Biochemist: The target is a PEP-CTERM protein-sorting domain-containing protein from Pseudoduganella.

Target sequence: MKLFSKLAAAAVCALAASTASADFLDSHISFHNDVIYHSFILEQSGGLTAWTDSYGLDPADPANFDPIVSLWREGVLVASNDDNDSIRPGEQGIYDAGFIAYGLTPGSYLFTISAYDNFALGTTLGAGFLRDGETPIVLANWCEPAGVCNPGEFVRLNWAVTPVPEPTTWAMLAAGLALAGAAARRRRG

Starting binder: KFRRRRLYRDGIDTFEVAGYTIVADGAGGNAYVIDSDGFTDDDIRALKARLYDEYDADFGIVLIPAQ

All structures and binding outcomes here are computer predictions rather than measurements.

In the first trial, would the binder bind better or worse after N30L/D41F?

Structural biologist: Much worse, by prediction. Binder Asn30, on strand 3, hydrogen-bonds to target Asn81, while Asp41, on the binder's helix, rests on target Gly122 and hydrogen-bonds to Thr123. Neither hydrophobic replacement can make those bonds, and the variant has no reliable binding mode. Either mutation could be responsible.

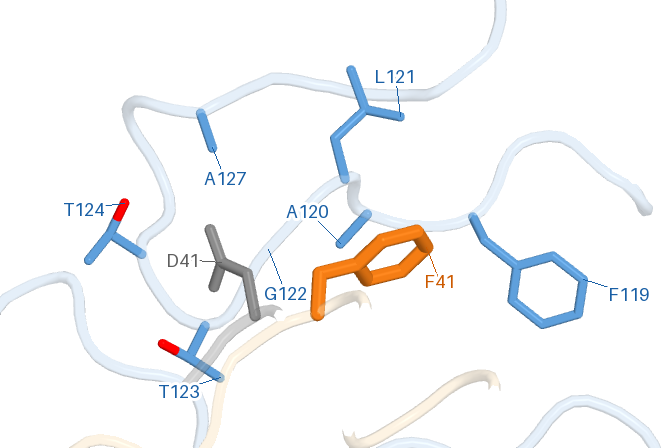
D41F near target Gly122 and Thr123, with the old side chain gray, the new one orange and target residues blue. Dashes in these pictures mark polar contacts in a single prediction; the discussion ignores those that don't recur across predictions.

Biochemist: What does D41L alone do to binding?

Structural biologist: It weakens predicted binding. Leucine gives up the aspartate's hydrogen bonds to target Thr123, presumably without enough in return, though the complex is too uncertain to tell.

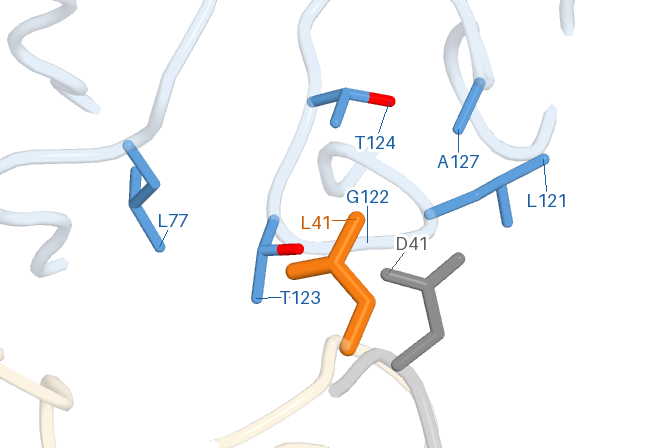
D41L laid onto the earlier design's pose, beside target Leu121, Gly122 and Thr123.

Biochemist: Is V62I predicted to improve on the parent sequence?

Structural biologist: No, it is a large step backward. Binder Val62, on strand 4, sits against target Ala79, and its neighbors pair their backbones with target Val78 and Ser80. With isoleucine, no convincing complex forms. The paired strands may leave little room for an extra carbon.

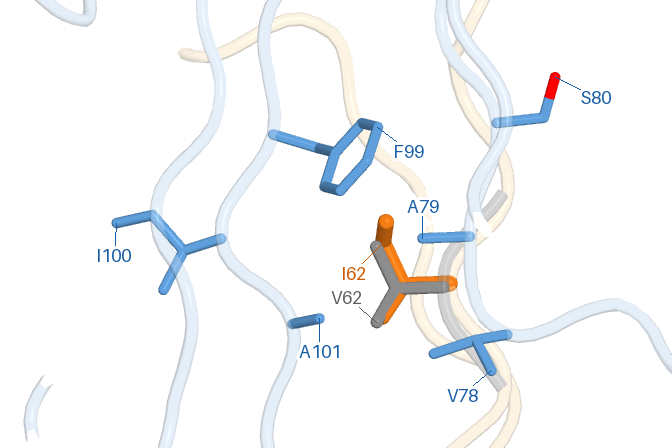
V62I laid onto the earlier design's pose, with target Val78, Ala79 and Ser80.

Biochemist: Would binding be better or worse after G28T?

Structural biologist: Far better, as modelled, so G28T joins the parent sequence. This binder loop residue keeps its backbone hydrogen bond to target Asn84, while binder Phe2 loses contact with target Ala146. The contacts don't explain the gain. Threonine is less flexible than glycine, so it may steady the loop.

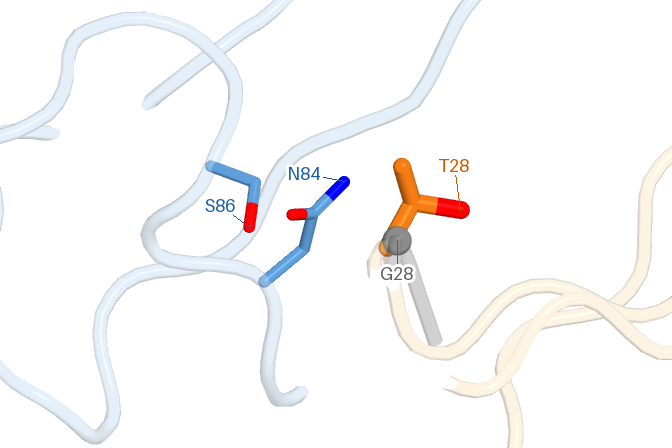
G28T beside target Asn84 and Ser86.

Biochemist: What does K1N/D13P do?

Structural biologist: It sharply weakens predicted binding. Binder Lys1 forms a salt bridge with target Asp66 and leans on Tyr95, whereas binder Asp13, on strand 1, only grazes target Arg185. The variant cannot be placed reliably. Asparagine removes a charge and proline can disrupt a strand, so either might contribute.

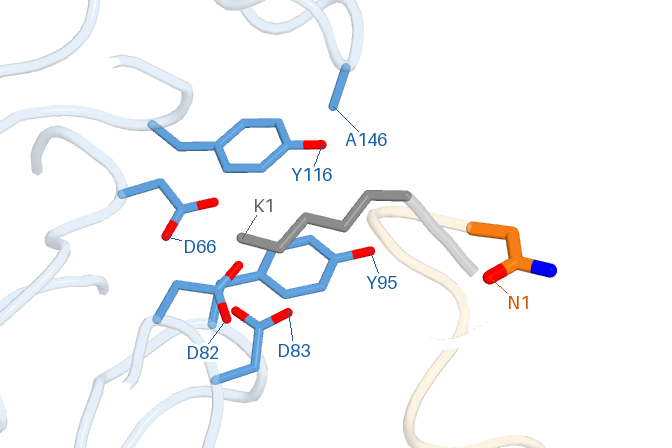
K1N laid onto the earlier design's pose, among target Asp66, Asp82, Asp83 and Tyr95.

Biochemist: Is V23I/V62I expected to be an improvement?

Structural biologist: No, a big step back. Binder Val23, on strand 2, contacts target Leu177, and binder Val62 contacts target Ala79. Enlarging both leaves no trustworthy pose. V62I is harmful alone and could account for this, so the effect of V23I remains unknown.

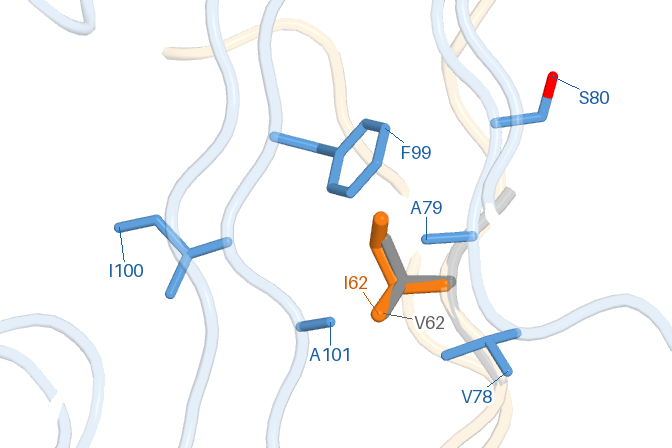
V62I with target Ala79, Phe99 and Ala101.

Biochemist: Would the binder do better or worse with R5V?

Structural biologist: Much worse, the prediction says. Arg5, in the binder's opening loop, makes a salt bridge to target Asp85 and a hydrogen bond to Ser86. Valine can supply neither, and the docking becomes uncertain, suggesting that this acidic target loop favors a long, positive partner here.

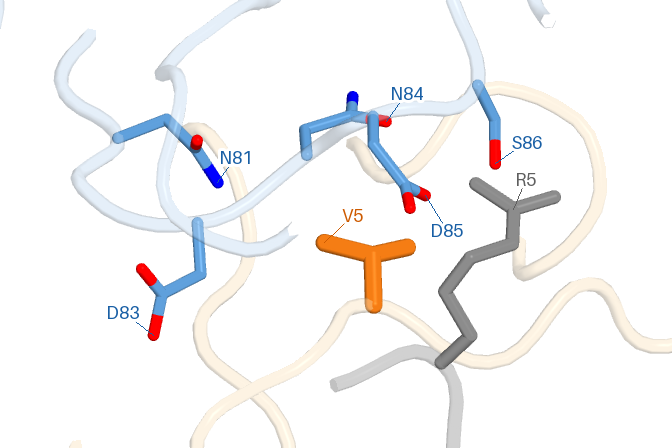
R5V near target Asp85 and Ser86.

Biochemist: How does D13N/L63Y affect binding?

Structural biologist: Computed binding falls steeply. Binder Asp13 has only its marginal contact, but binder Leu63 lies against target Leu77 and pairs its backbone with Val78. A bulkier, more polar tyrosine might upset that pairing, although without a dependable pose or separate variants I can't assign blame.

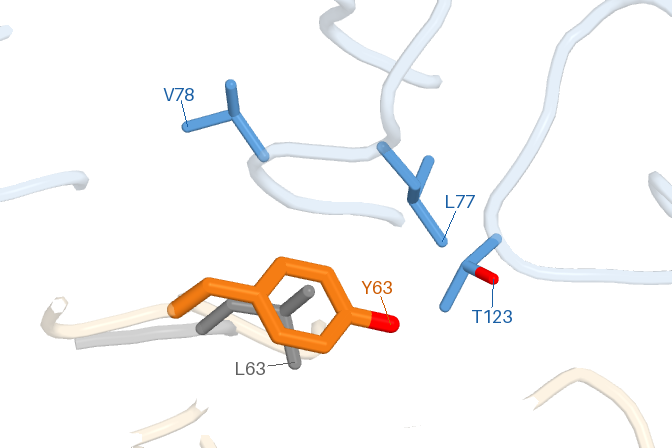
L63Y beside target Leu77, Val78 and Thr123.

Biochemist: Is D13E/D58N predicted to beat the parent sequence?

Structural biologist: No, it is a step backward. Asp58, in a binder loop, sits near the similarly charged target Asp82, and asparagine turns that likely repulsion into a hydrogen bond. However, the binder shifts, its Asn30 loses the bond to target Asn81, and its Glu13 finds no lasting partner. A local gain may be outweighed by losses elsewhere.

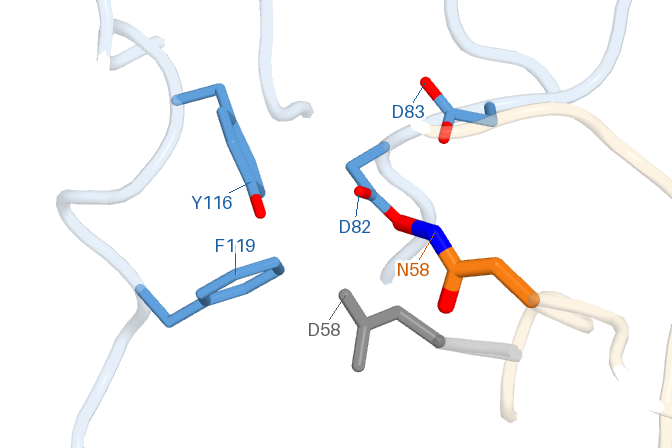
D58N near target Asp82 and Asp83.

Biochemist: Better or worse after D13P/P65A?

Structural biologist: Far worse, by prediction. Binder Asp13 brushes target Arg185, and binder Pro65, just past strand 4, brushes target Tyr102 and Gly103. Neither replacement keeps a steady contact, and the pose moves. Such faint contacts hardly explain the loss; adding one proline and removing another may alter the binder's own shape.

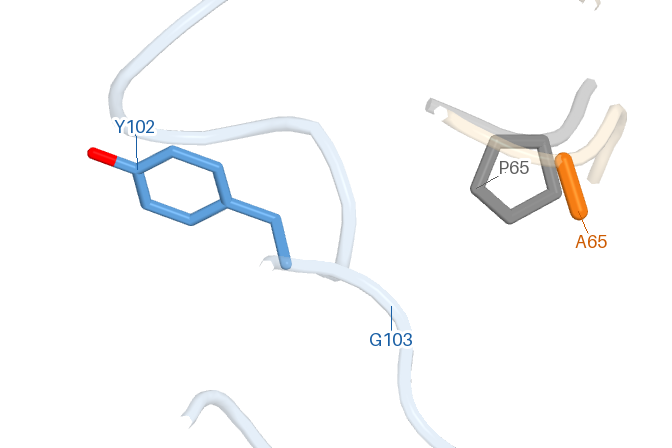
P65A beside target Tyr102 and Gly103.

Biochemist: What does D13W/D41H do to binding?

Structural biologist: It greatly weakens modelled binding, leaving no credible complex. Histidine may fail to reproduce binder Asp41's hydrogen bonds to target Thr123, while tryptophan adds a large ring where binder Asp13 scarcely reaches the target. Their effects can't be separated.

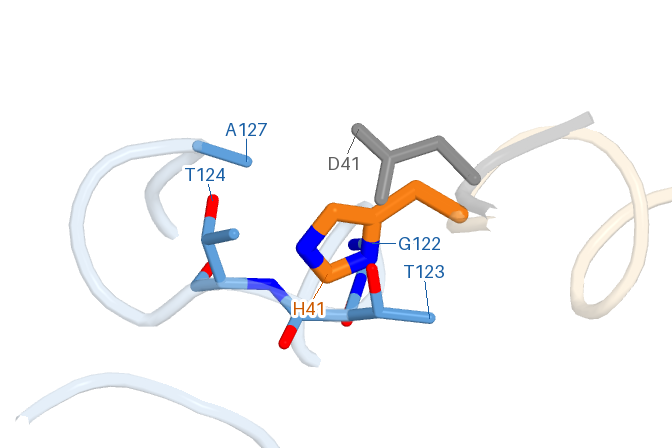
D41H laid onto the earlier design's pose, near target Gly122 and Thr123.

Biochemist: Is N30A predicted to be an improvement?

Structural biologist: No, a major setback. In the parent sequence, Asn30 hydrogen-bonds to target Asn81 and the Gly98 backbone, and rests against Phe99. Alanine removes the amide, and the binder has no clear placement. That points to a need for a polar side chain here.

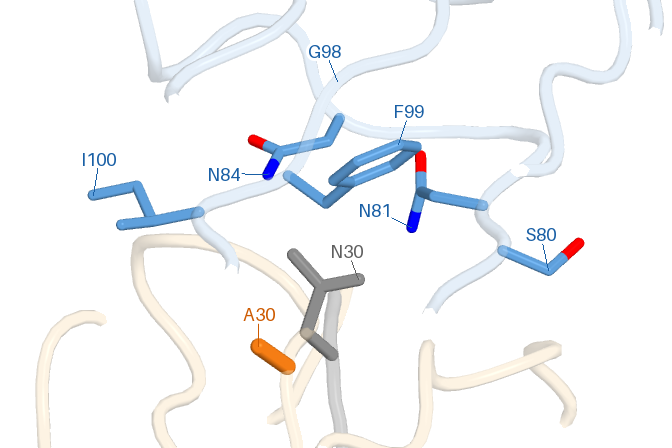
N30A among target Asn81, Gly98 and Phe99.

Biochemist: Would binding be better or worse with R4N/F39R?

Structural biologist: It is expected to be much worse. Both are binder loop positions: Arg4 forms a salt bridge with target Asp85, and Phe39 just reaches target Thr123. The variant's pose is unresolved. Losing the salt bridge is a plausible cause, but replacing an aromatic ring with a charge may also matter.

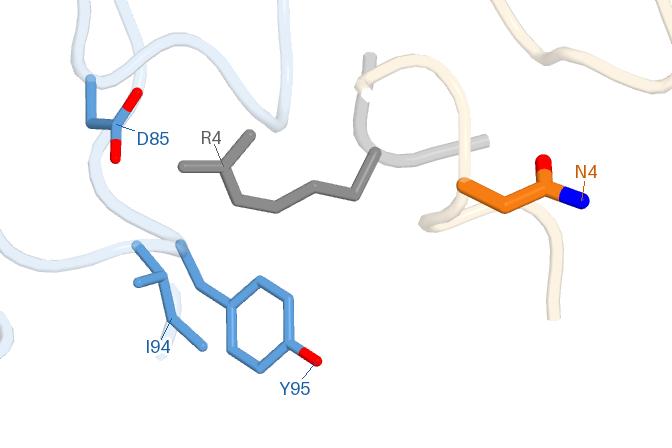
R4N near target Asp85, Ile94 and Tyr95.

Biochemist: What does N30T/D41I do?

Structural biologist: It greatly strengthens predicted binding, and both mutations enter the parent sequence. The binder shifts, and its Thr30 hydrogen-bonds to the backbone of target Ile100 in place of the asparagine's contacts. Binder Ile41 trades hydrogen bonds with target Thr123 for packing against Leu121 and Gly122.

Elsewhere, binder Thr28 now touches target Ile100, binder Tyr32 bonds to that residue's backbone, and the backbone of binder Gly29 bonds to target Asn84. Binder Ala27 loses its bond to target Ser86. Isoleucine seems to suit the hydrophobic contact in this pose. Leucine's poor result at 41 comes with different residues at 28 and 30, so either shape or context could explain the contrast.

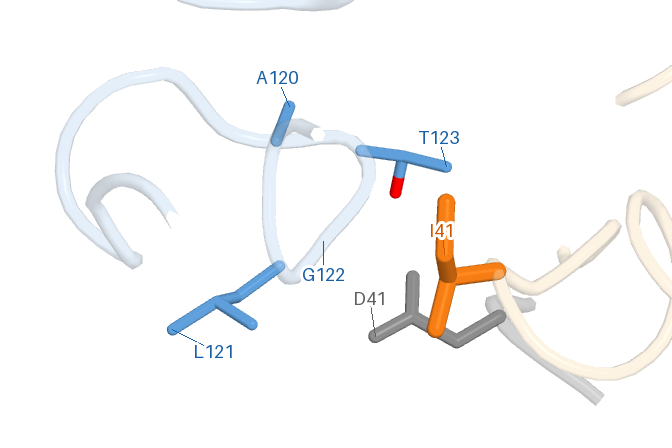
D41I with the old binder laid onto the new pose, beside target Leu121, Gly122 and Thr123.

Biochemist: Is K1R/T30N predicted to improve on that parent sequence?

Structural biologist: No, it is roughly equal, and isn't kept. Binder Lys1 forms salt bridges with target Asp66, Asp82 and Asp83, whereas arginine holds no stable contact. Binder Asn30 keeps the bond to target Ile100's backbone and adds packing against Phe99 and Ile100. The changes may offset each other, or the lysine may matter less than it appears to. Tolerating asparagine hints that Ile41 drives the previous gain, without isolating it.

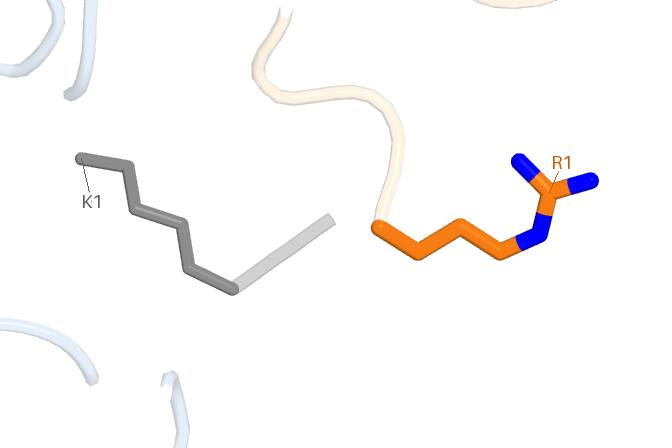
K1R with the old binder laid onto the new pose and no target residue close enough to draw.

Biochemist: Would the binder bind better or worse after G29Q?

Structural biologist: Neither; predicted binding is similar, so Gly29 stays on binder strand 3. Glutamine retains the backbone bond to target Asn84, lies against that residue, and hydrogen-bonds to target Ser86 and the Asp83 backbone. Binder Asp58 also gains a bond to target Asn81. The new bonds may merely repay the cost of taking polar groups out of water.

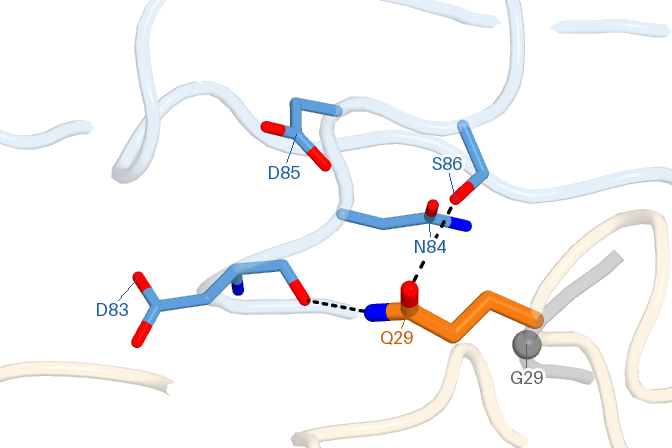
G29Q beside target Asp83, Asn84 and Ser86.

Biochemist: What does I22V/T30Q do to binding?

Structural biologist: It weakens computed binding. Binder position 22, on strand 2, has no persistent target contact either way. Binder Gln30 keeps the bond to target Ile100's backbone and adds packing against Phe99 and Ile100, so the contacts don't explain the decline. The longer glutamine may be costly to hold still, or valine may loosen the binder's fold.

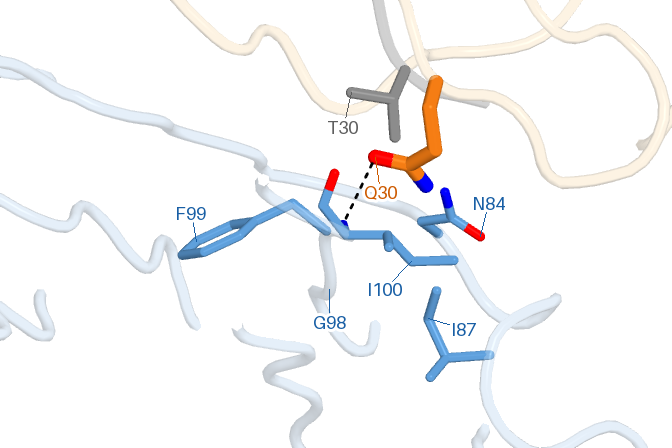
T30Q near target Gly98, Phe99 and Ile100.

Biochemist: Which design ranks best overall?

Structural biologist: G28T/N30T/D41I, with a confidently modelled interface and far better predicted binding than the start.

Final binder: KFRRRRLYRDGIDTFEVAGYTIVADGATGTAYVIDSDGFTIDDIRALKARLYDEYDADFGIVLIPAQ

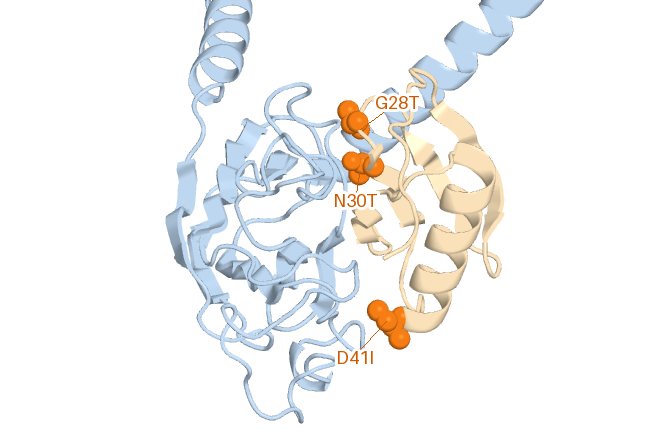
The whole final complex, with the target pale blue, the binder pale orange and side chains that differ from the start as orange spheres.

Biochemist: What does this target want from a binder?

Structural biologist: The predictions favor a strand, binder Ile61 to Leu63, paired with the backbone of target Val78 and Ser80, with valine at 62 and probably leucine at 63. They favor threonine over glycine at binder position 28, and a compact hydrogen-bonding residue, threonine or asparagine, at 30, which joins Tyr32 in engaging target Ile100. In that setting, isoleucine at 41 fits against target Leu121 and Gly122. Target Asp85 appears to want arginine at binder position 5, and perhaps at 4, while the value of Lys1's salt bridges is less certain.

They argue against isoleucine at 62, alanine at 30 and valine at 5, and more tentatively against proline in strand 1 or assuming that any hydrophobic residue will do at 41. Extra hydrogen bonds alone don't ensure better predicted binding.